Scientist: A methionine sits amid the hydrophobic side chains of this site, on a helix-turn-helix domain-containing protein from Gemmiger formicilis. The binder is a 63-residue minibinder.

The target, possibly one domain of the protein, is: MNFGEKLKDLRTQKGWSQEELAKQMGVTRRTIGGYEAGTTYPRTRDMYAKLAELLETDVNYLMTENEEFMTEVGSFYGRRGQVQASEILSQTRELFAGGSLSEEDQKAFAIEMQRIFMDSKKVAREKFTPKKYRKNAEDNGT

The starting design is: SKEEHNRRIARRLVRLLRWVAKREPKRFARKVARFLVRFFPKVMKPSEEQVRELEEELEEIIQ

Backbone model:
Amino acid sequence: MNFGEKLKDLRTQKGWSQEELAKQMGVTRRTIGGYEAGTTYPRTRDMYAKLAELLETDVNYLMTENEEFMTEVGSFYGRRGQVQASEILSQTRELFAGGSLSEEDQKAFAIEMQRIFMDSKKVAREKFTPKKYRKNAEDNGT
Amino acid sequence: SKEEHNRRIARRLVRLLRWVAKREPKRFARKVARFLVRFFPKVMKPSEEQVRELEEELEEIIQ
């Protein structure tokens, strides 16, 4: 189960509507709906911890590799980066729905995609002045 | 350079598809290849030539 599926499962087991969970979390119902649909993710580990407390589960059940990645993305690249990353995670999950890769191989693919995503953002943001970059940046400005 | 960075990312995508193709039938690998071709411009600003080069390299893997 992904994060959104876990959240929905735990919420419904507790007998709560999305509105009730949102009230307890201090967020909007739309935000809870986004979490459960996989279109948005909590920004911080503290938000995952609060969800785990409210839903009487372990935070590590809610936070796996994907959620750690989303938290890291949010820390370095903000909400906008997180939105882009969530789209990639969703599309990656749909990609494997009809395939025959083992769960472990699906994880390996996803981790590599996450690393590629971070690398693409890091260089674009942080390293604009290498000798080669300076020369080619002027050529590629158009 | 930006072009070199784009090519480095493209090479990682090619290696990733090659990894998939060893484990999956060509039909599924082709689905993955389409995903990677769409992924590339979402995270980079490649030229049309760089996208075409990636497409050709991926197609070579899945034939």

How do they meet?

Colleague: The structures and outcomes here are all model predictions, so experiments might show something different. That methionine, target M113, forms a helical surface with I88, L95, F109, I116 and F117, which the binder's first two helices cover. The binder loop between them meets a target loop around S100 and L101.

Scientist: The first trial is W19H, in the binder's first helix. What happens?

Colleague: W19 lies against target D105 and A108. With histidine, the design ranks worse. H19 keeps no stable contact, probably because its smaller, more polar ring covers that surface poorly.

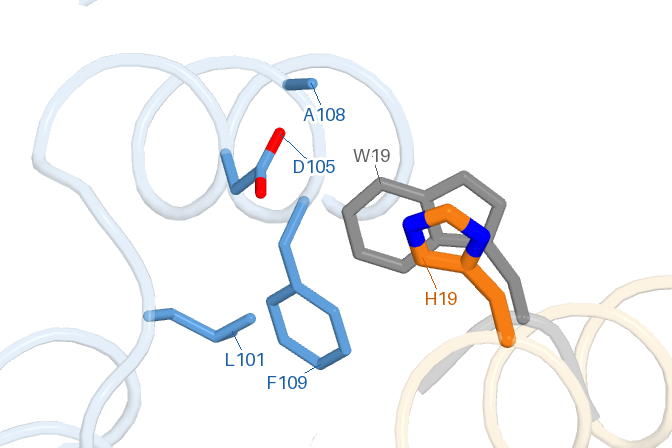
W19H is shown near target L101, D105, A108 and F109, with the old side chain gray, the new one orange and target residues blue. Only one of the repeated predictions is pictured each time, with dashes for its possible hydrogen bonds; the text goes by what most predictions agree on, which may be fewer bonds.

Scientist: What about W19N?

Colleague: It replaces the same tryptophan over target D105 and A108, and is predicted to bind far worse. No reliable bound arrangement emerges. Both mutations suggest that this position needs a broad nonpolar face.

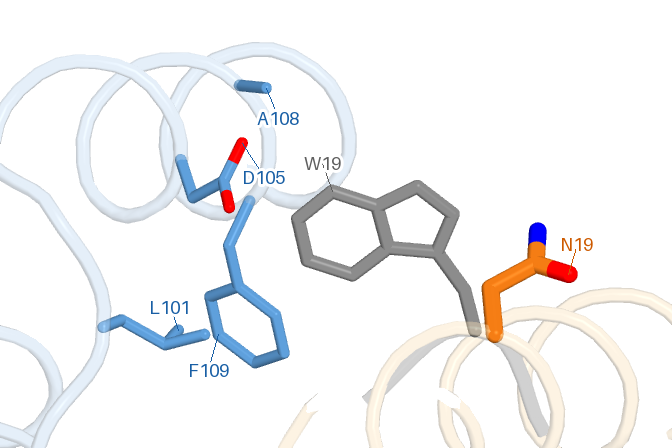
W19N is overlaid on the earlier design's pose beside target L101, D105, A108 and F109.

Scientist: And F28M, in the second helix?

Colleague: F28 touches target L95, F96 and G99. The mutation ranks better and becomes the running best. M28 rests on F96, which binder V32 now also reaches, though binder W19 loses target A108 and binder K42 loses its hydrogen bond to target Q91. Flexible methionine may fit the end of this target helix more easily than a rigid ring.

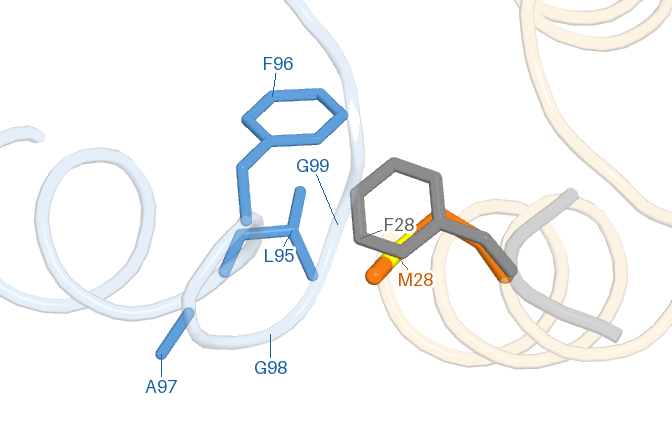
F28M is shown with target L95, F96, A97, G98 and G99.

Scientist: Further along that helix, how does F39V fare?

Colleague: In the running best, F39 spans target I88, M113, I116 and F117. Valine ranks far worse. It only grazes M113, so it is probably too short to fill this hydrophobic patch.

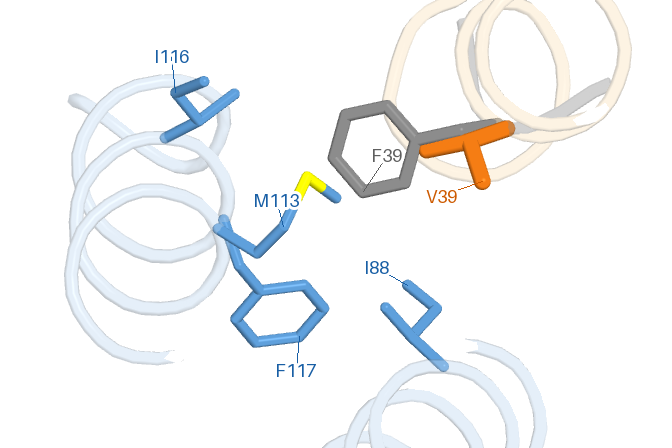
F39V is shown among target I88, M113, I116 and F117.

Scientist: What comes of pairing E24V with L36F?

Colleague: Binder loop residue E24 hydrogen-bonds to the backbone of target S100 and L101 and to the S100 side chain, while L36, in the second helix, touches target M113. The pair ranks about the same and is not kept. V24 meets the same residues without hydrogen bonds, and F36 reaches target F109 as well as M113. Gains and losses might cancel.

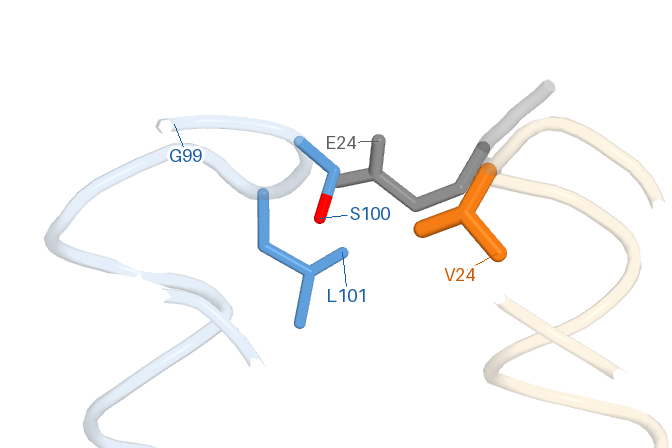
E24V is shown beside target G99, S100 and L101.

Scientist: How about I9S with V32I?

Colleague: I9, in the first helix, sits against target I116, D119 and S120, and V32, in the second, against L95, F96 and F109. This variant is predicted to bind far worse. S9 just brushes I116, whereas I32 keeps the valine's partners. Lost hydrophobic contact at position 9 is a plausible cause, but crowding by I32 cannot be excluded.

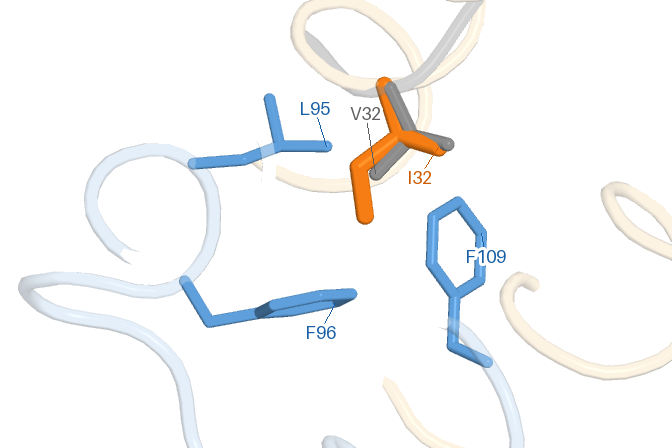
V32I is shown with target L95, F96 and F109.

Scientist: What do E24D and F39L do together?

Colleague: E24 bonds to target S100 and L101, and F39 covers target I88, M113, I116 and F117. The design ranks worse. D24 retains a hydrogen bond to S100 but none to the backbone, and L39 reaches only I88 and M113. Each keeps its general chemistry with less reach, and either could account for the decline.

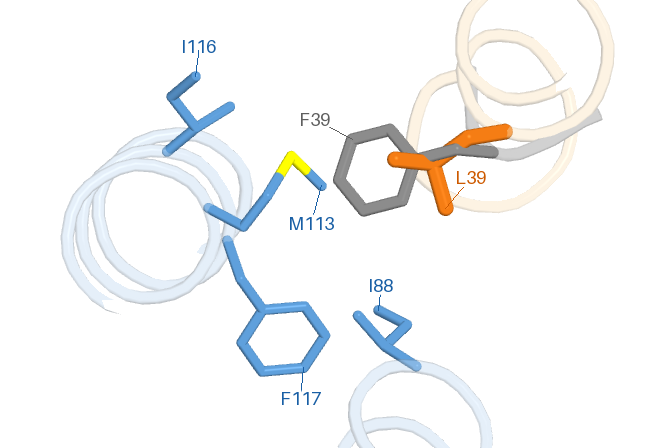
F39L is shown among target I88, M113, I116 and F117.

Scientist: And R12Y with L36Y?

Colleague: R12, in the first helix, forms salt bridges with target E112 and D119 and leans on I116, while L36 meets target M113. Predicted binding is far worse, and the binder cannot be placed with confidence. Losing the positive charge could be responsible, as could forcing a bulky, polar-tipped ring against M113.

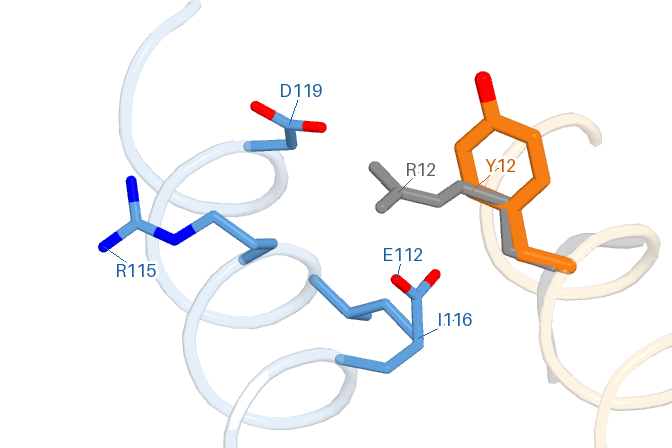
R12Y is overlaid on the earlier design's pose near target E112, R115, I116 and D119.

Scientist: What happens with F39Y and V43P?

Colleague: F39 occupies the patch around target I88 and M113, and V43, a turn later, touches target F117 and S120. The ranking is about unchanged, so the running best stays. Y39 keeps only I88, and P43 only S120. The contacts do not explain why these losses are tolerated.

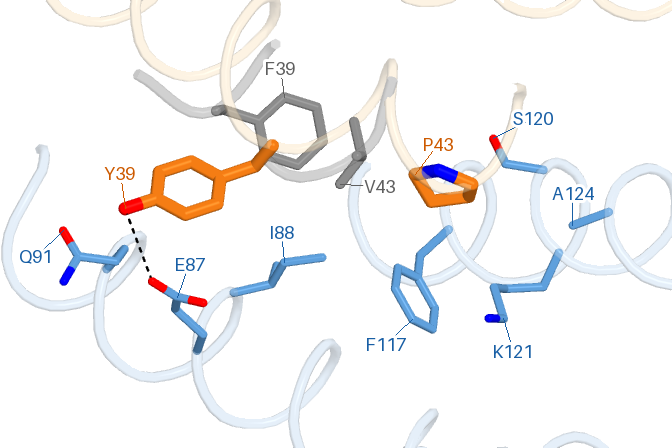
F39Y and V43P are shown with target residues including I88, Q91, F117 and S120.

Scientist: Suppose I9N, V43D and M44K come together?

Colleague: All three original residues touch target S120, with I9 also on I116 and D119, and V43 on F117. The combination ranks far worse and has no dependable pose. Polar and charged groups are probably costly to bury here, though no single mutation can be blamed.

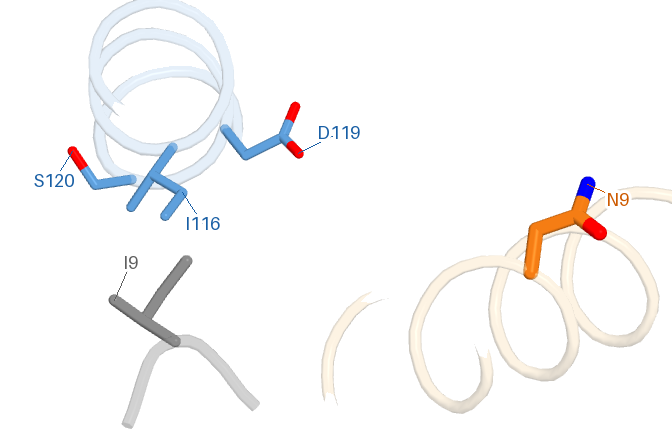
I9N is overlaid on the earlier design's pose beside target I116, D119 and S120.

Scientist: How does the trial of E24M, L36R and M44L go?

Colleague: E24 bonds to the target loop, L36 touches target M113, and M44 touches target S120. The variant is predicted to bind worse. M24 shifts to target L95, R36 finds no lasting partner, and L44 hardly reaches S120. The lost hydrogen bonds and a charge beside the hydrophobic center may both contribute.

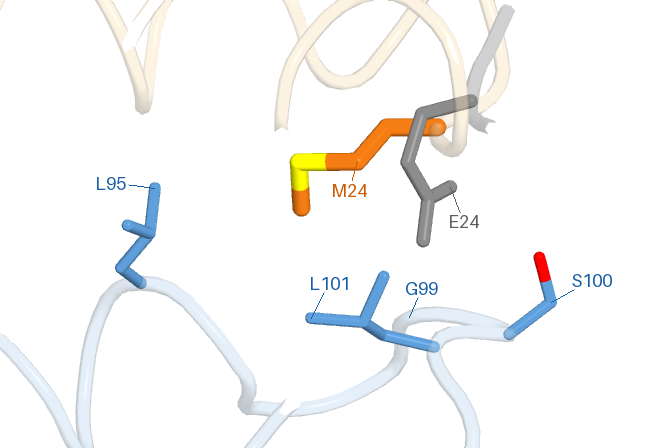
E24M is shown with target L95, G99, S100 and L101.

Scientist: What about F35I alone?

Colleague: F35, in the second helix, lies across target Q91, L95 and M113. Isoleucine ranks far worse. It keeps Q91 and L95 but misses M113, and binder M28 slips off target F96. The ring's reach seems important for bridging these target helices.

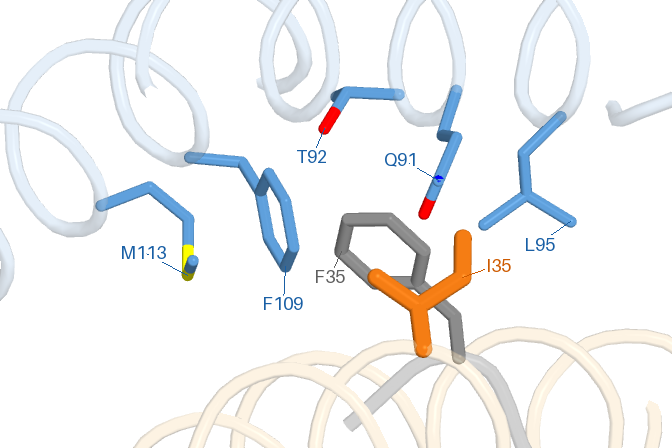
F35I is shown among target Q91, T92, L95, F109 and M113.

Scientist: What does W19N do now that the binder carries M28?

Colleague: Here W19 contacts target L101, D105 and F109. Once more, asparagine is predicted to bind far worse. N19 holds no steady contact, which supports the idea that the large ring is needed to reach this surface.

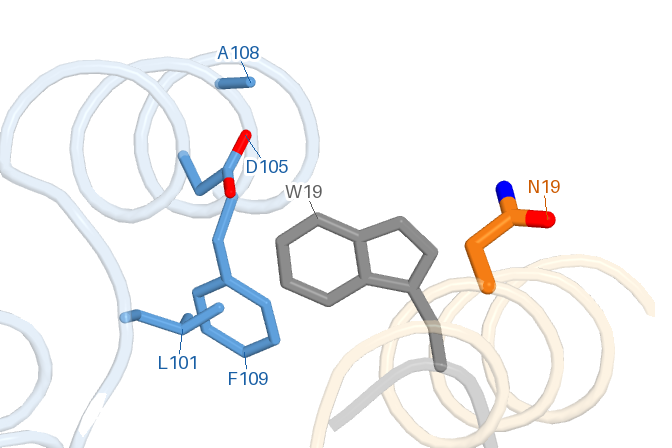
W19N is shown near target L101, D105, A108 and F109.

Scientist: And L13E, E24S and F35T?

Colleague: L13, in the first helix, rests on target I116, E24 bonds to the target loop, and F35 spans target Q91, L95 and M113. Together the mutations rank far worse. Only faint contacts remain: E13 with I116, S24 with L101, and T35 with Q91 and L95. Given F35I, losing the ring is a likely contributor, but this trial does not isolate it.

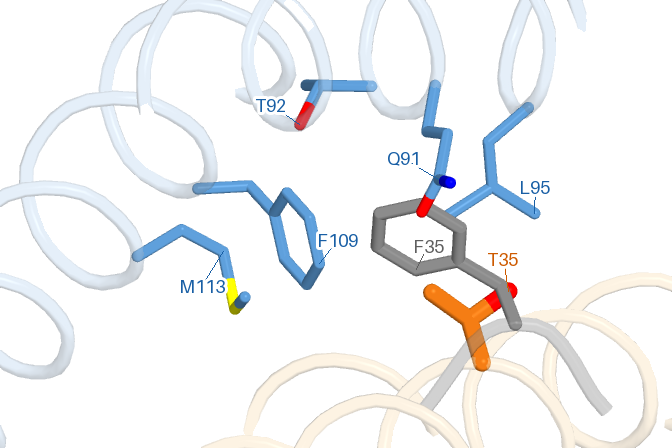
F35T is shown among target Q91, T92, L95, F109 and M113.

Scientist: What about L13I, E24Y and P25Q?

Colleague: L13 touches target I116, E24 bonds to target S100 and L101, and its loop neighbor P25 skims S100. This design ranks better, and all three mutations enter the running best. I13 keeps I116, Y24 lies on L101 without the hydrogen bonds, and Q25 has no stable target contact. Elsewhere, binder R38 gains a salt bridge to target E87 and a hydrogen bond to Q91. The binder may sit a little differently, but the credit cannot be divided.

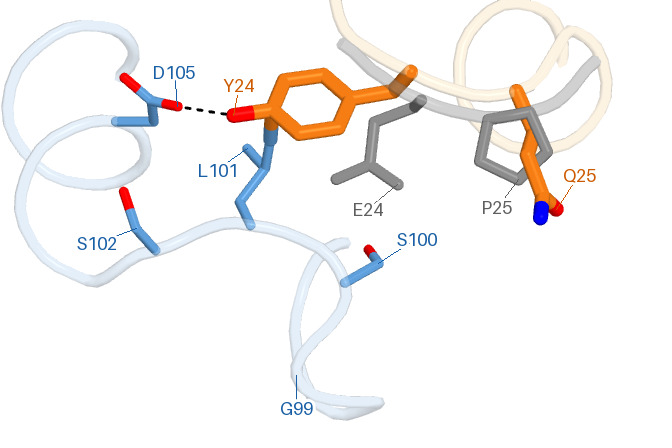
E24Y and P25Q are shown beside target G99, S100, L101, S102 and D105.

Scientist: How does L36F fare on that design?

Colleague: L36 still meets target M113. Phenylalanine ranks far worse, leaving no trustworthy pose. The ring may crowd this interface. Since it is tolerated alongside E24V in the earlier design, its effect appears to depend on the surrounding sequence.

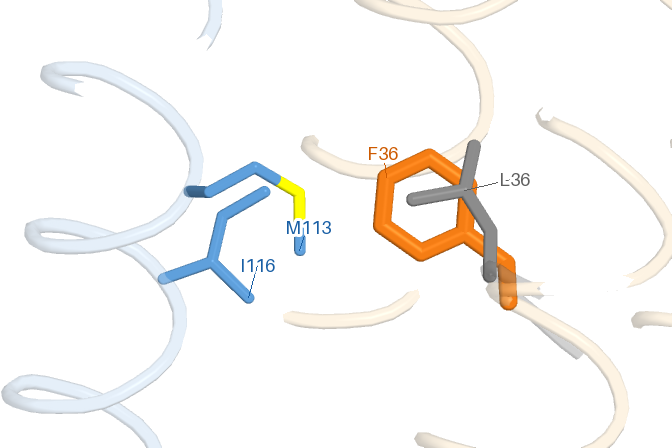
L36F is shown with target M113 and I116.

Scientist: What if Y24E restores the glutamate?

Colleague: Y24 rests on target L101. The reversal is predicted to bind about equally well and is not kept. E24 touches target G99 and regains its hydrogen bonds to S100 and L101, while binder R38 loses its bond to target Q91. This suggests that the earlier gain owes more to L13I, P25Q or both than to the tyrosine.

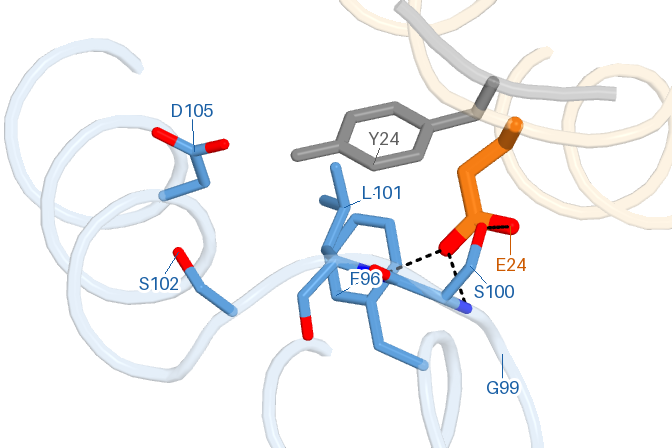
Y24E is shown with target F96, G99, S100, L101, S102 and D105.

Scientist: And Y24E together with H5A?

Colleague: H5, early in the first helix, hydrogen-bonds to the backbone of target D119 and touches V123, while Y24 lies on target L101. The pair ranks better and becomes the running best. A5 keeps V123, E24 recovers its loop bonds, and binder I9 gains target S120 and V123. Because Y24E alone changes little, H5A seems to make the difference, at least alongside E24, perhaps by letting the helix settle closer.

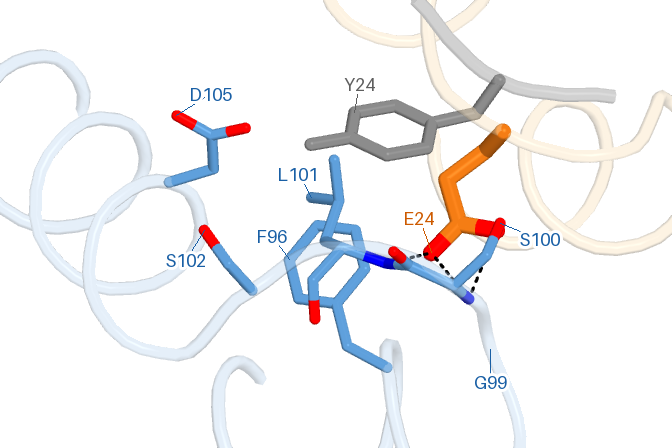
Y24E is shown beside target residues including G99, S100 and L101.

Scientist: Which design is best overall?

Colleague: That one, which carries H5A, L13I, P25Q and F28M. It ranks far better than the start, and its interface is predicted with confidence.

Its sequence is: SKEEANRRIARRIVRLLRWVAKREQKRMARKVARFLVRFFPKVMKPSEEQVRELEEELEEIIQ

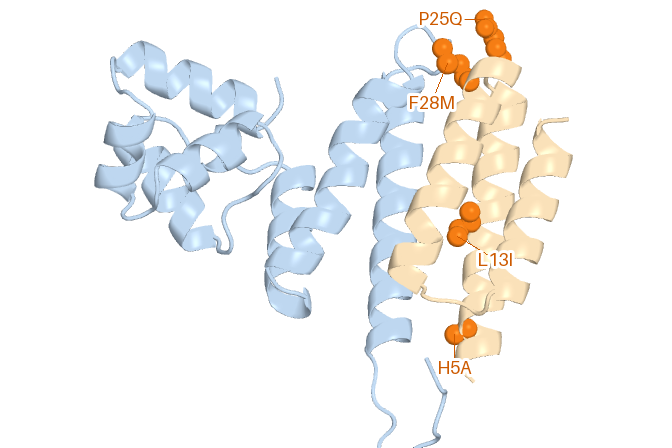
The whole final complex is shown with the target pale blue, the binder pale orange and side chains that differ from the start as orange spheres.

Scientist: So what does this target want from a binder?

Colleague: The predictions favor large aromatic side chains at three binder positions: W19 near target D105 and A108, F35 across L95 and M113, and F39 between I88 and F117. Smaller replacements rank worse at all three, while tyrosine at 39 is tolerated together with V43P. Around them, the favored design has aliphatic I9, I13, L36 and V43, a flexible M28 and a small A5. At the edges, binder R12 pairs with target E112 and D119, and binder R38 with target E87. Binder E24 hydrogen-bonds to the target loop, although tyrosine serves about as well.

The predictions argue against shrinking those rings and make extra bulk at binder position 36 a risk. They also disfavor polar or charged residues at 9, 13, 36 and 43, though that evidence comes only from combined mutations.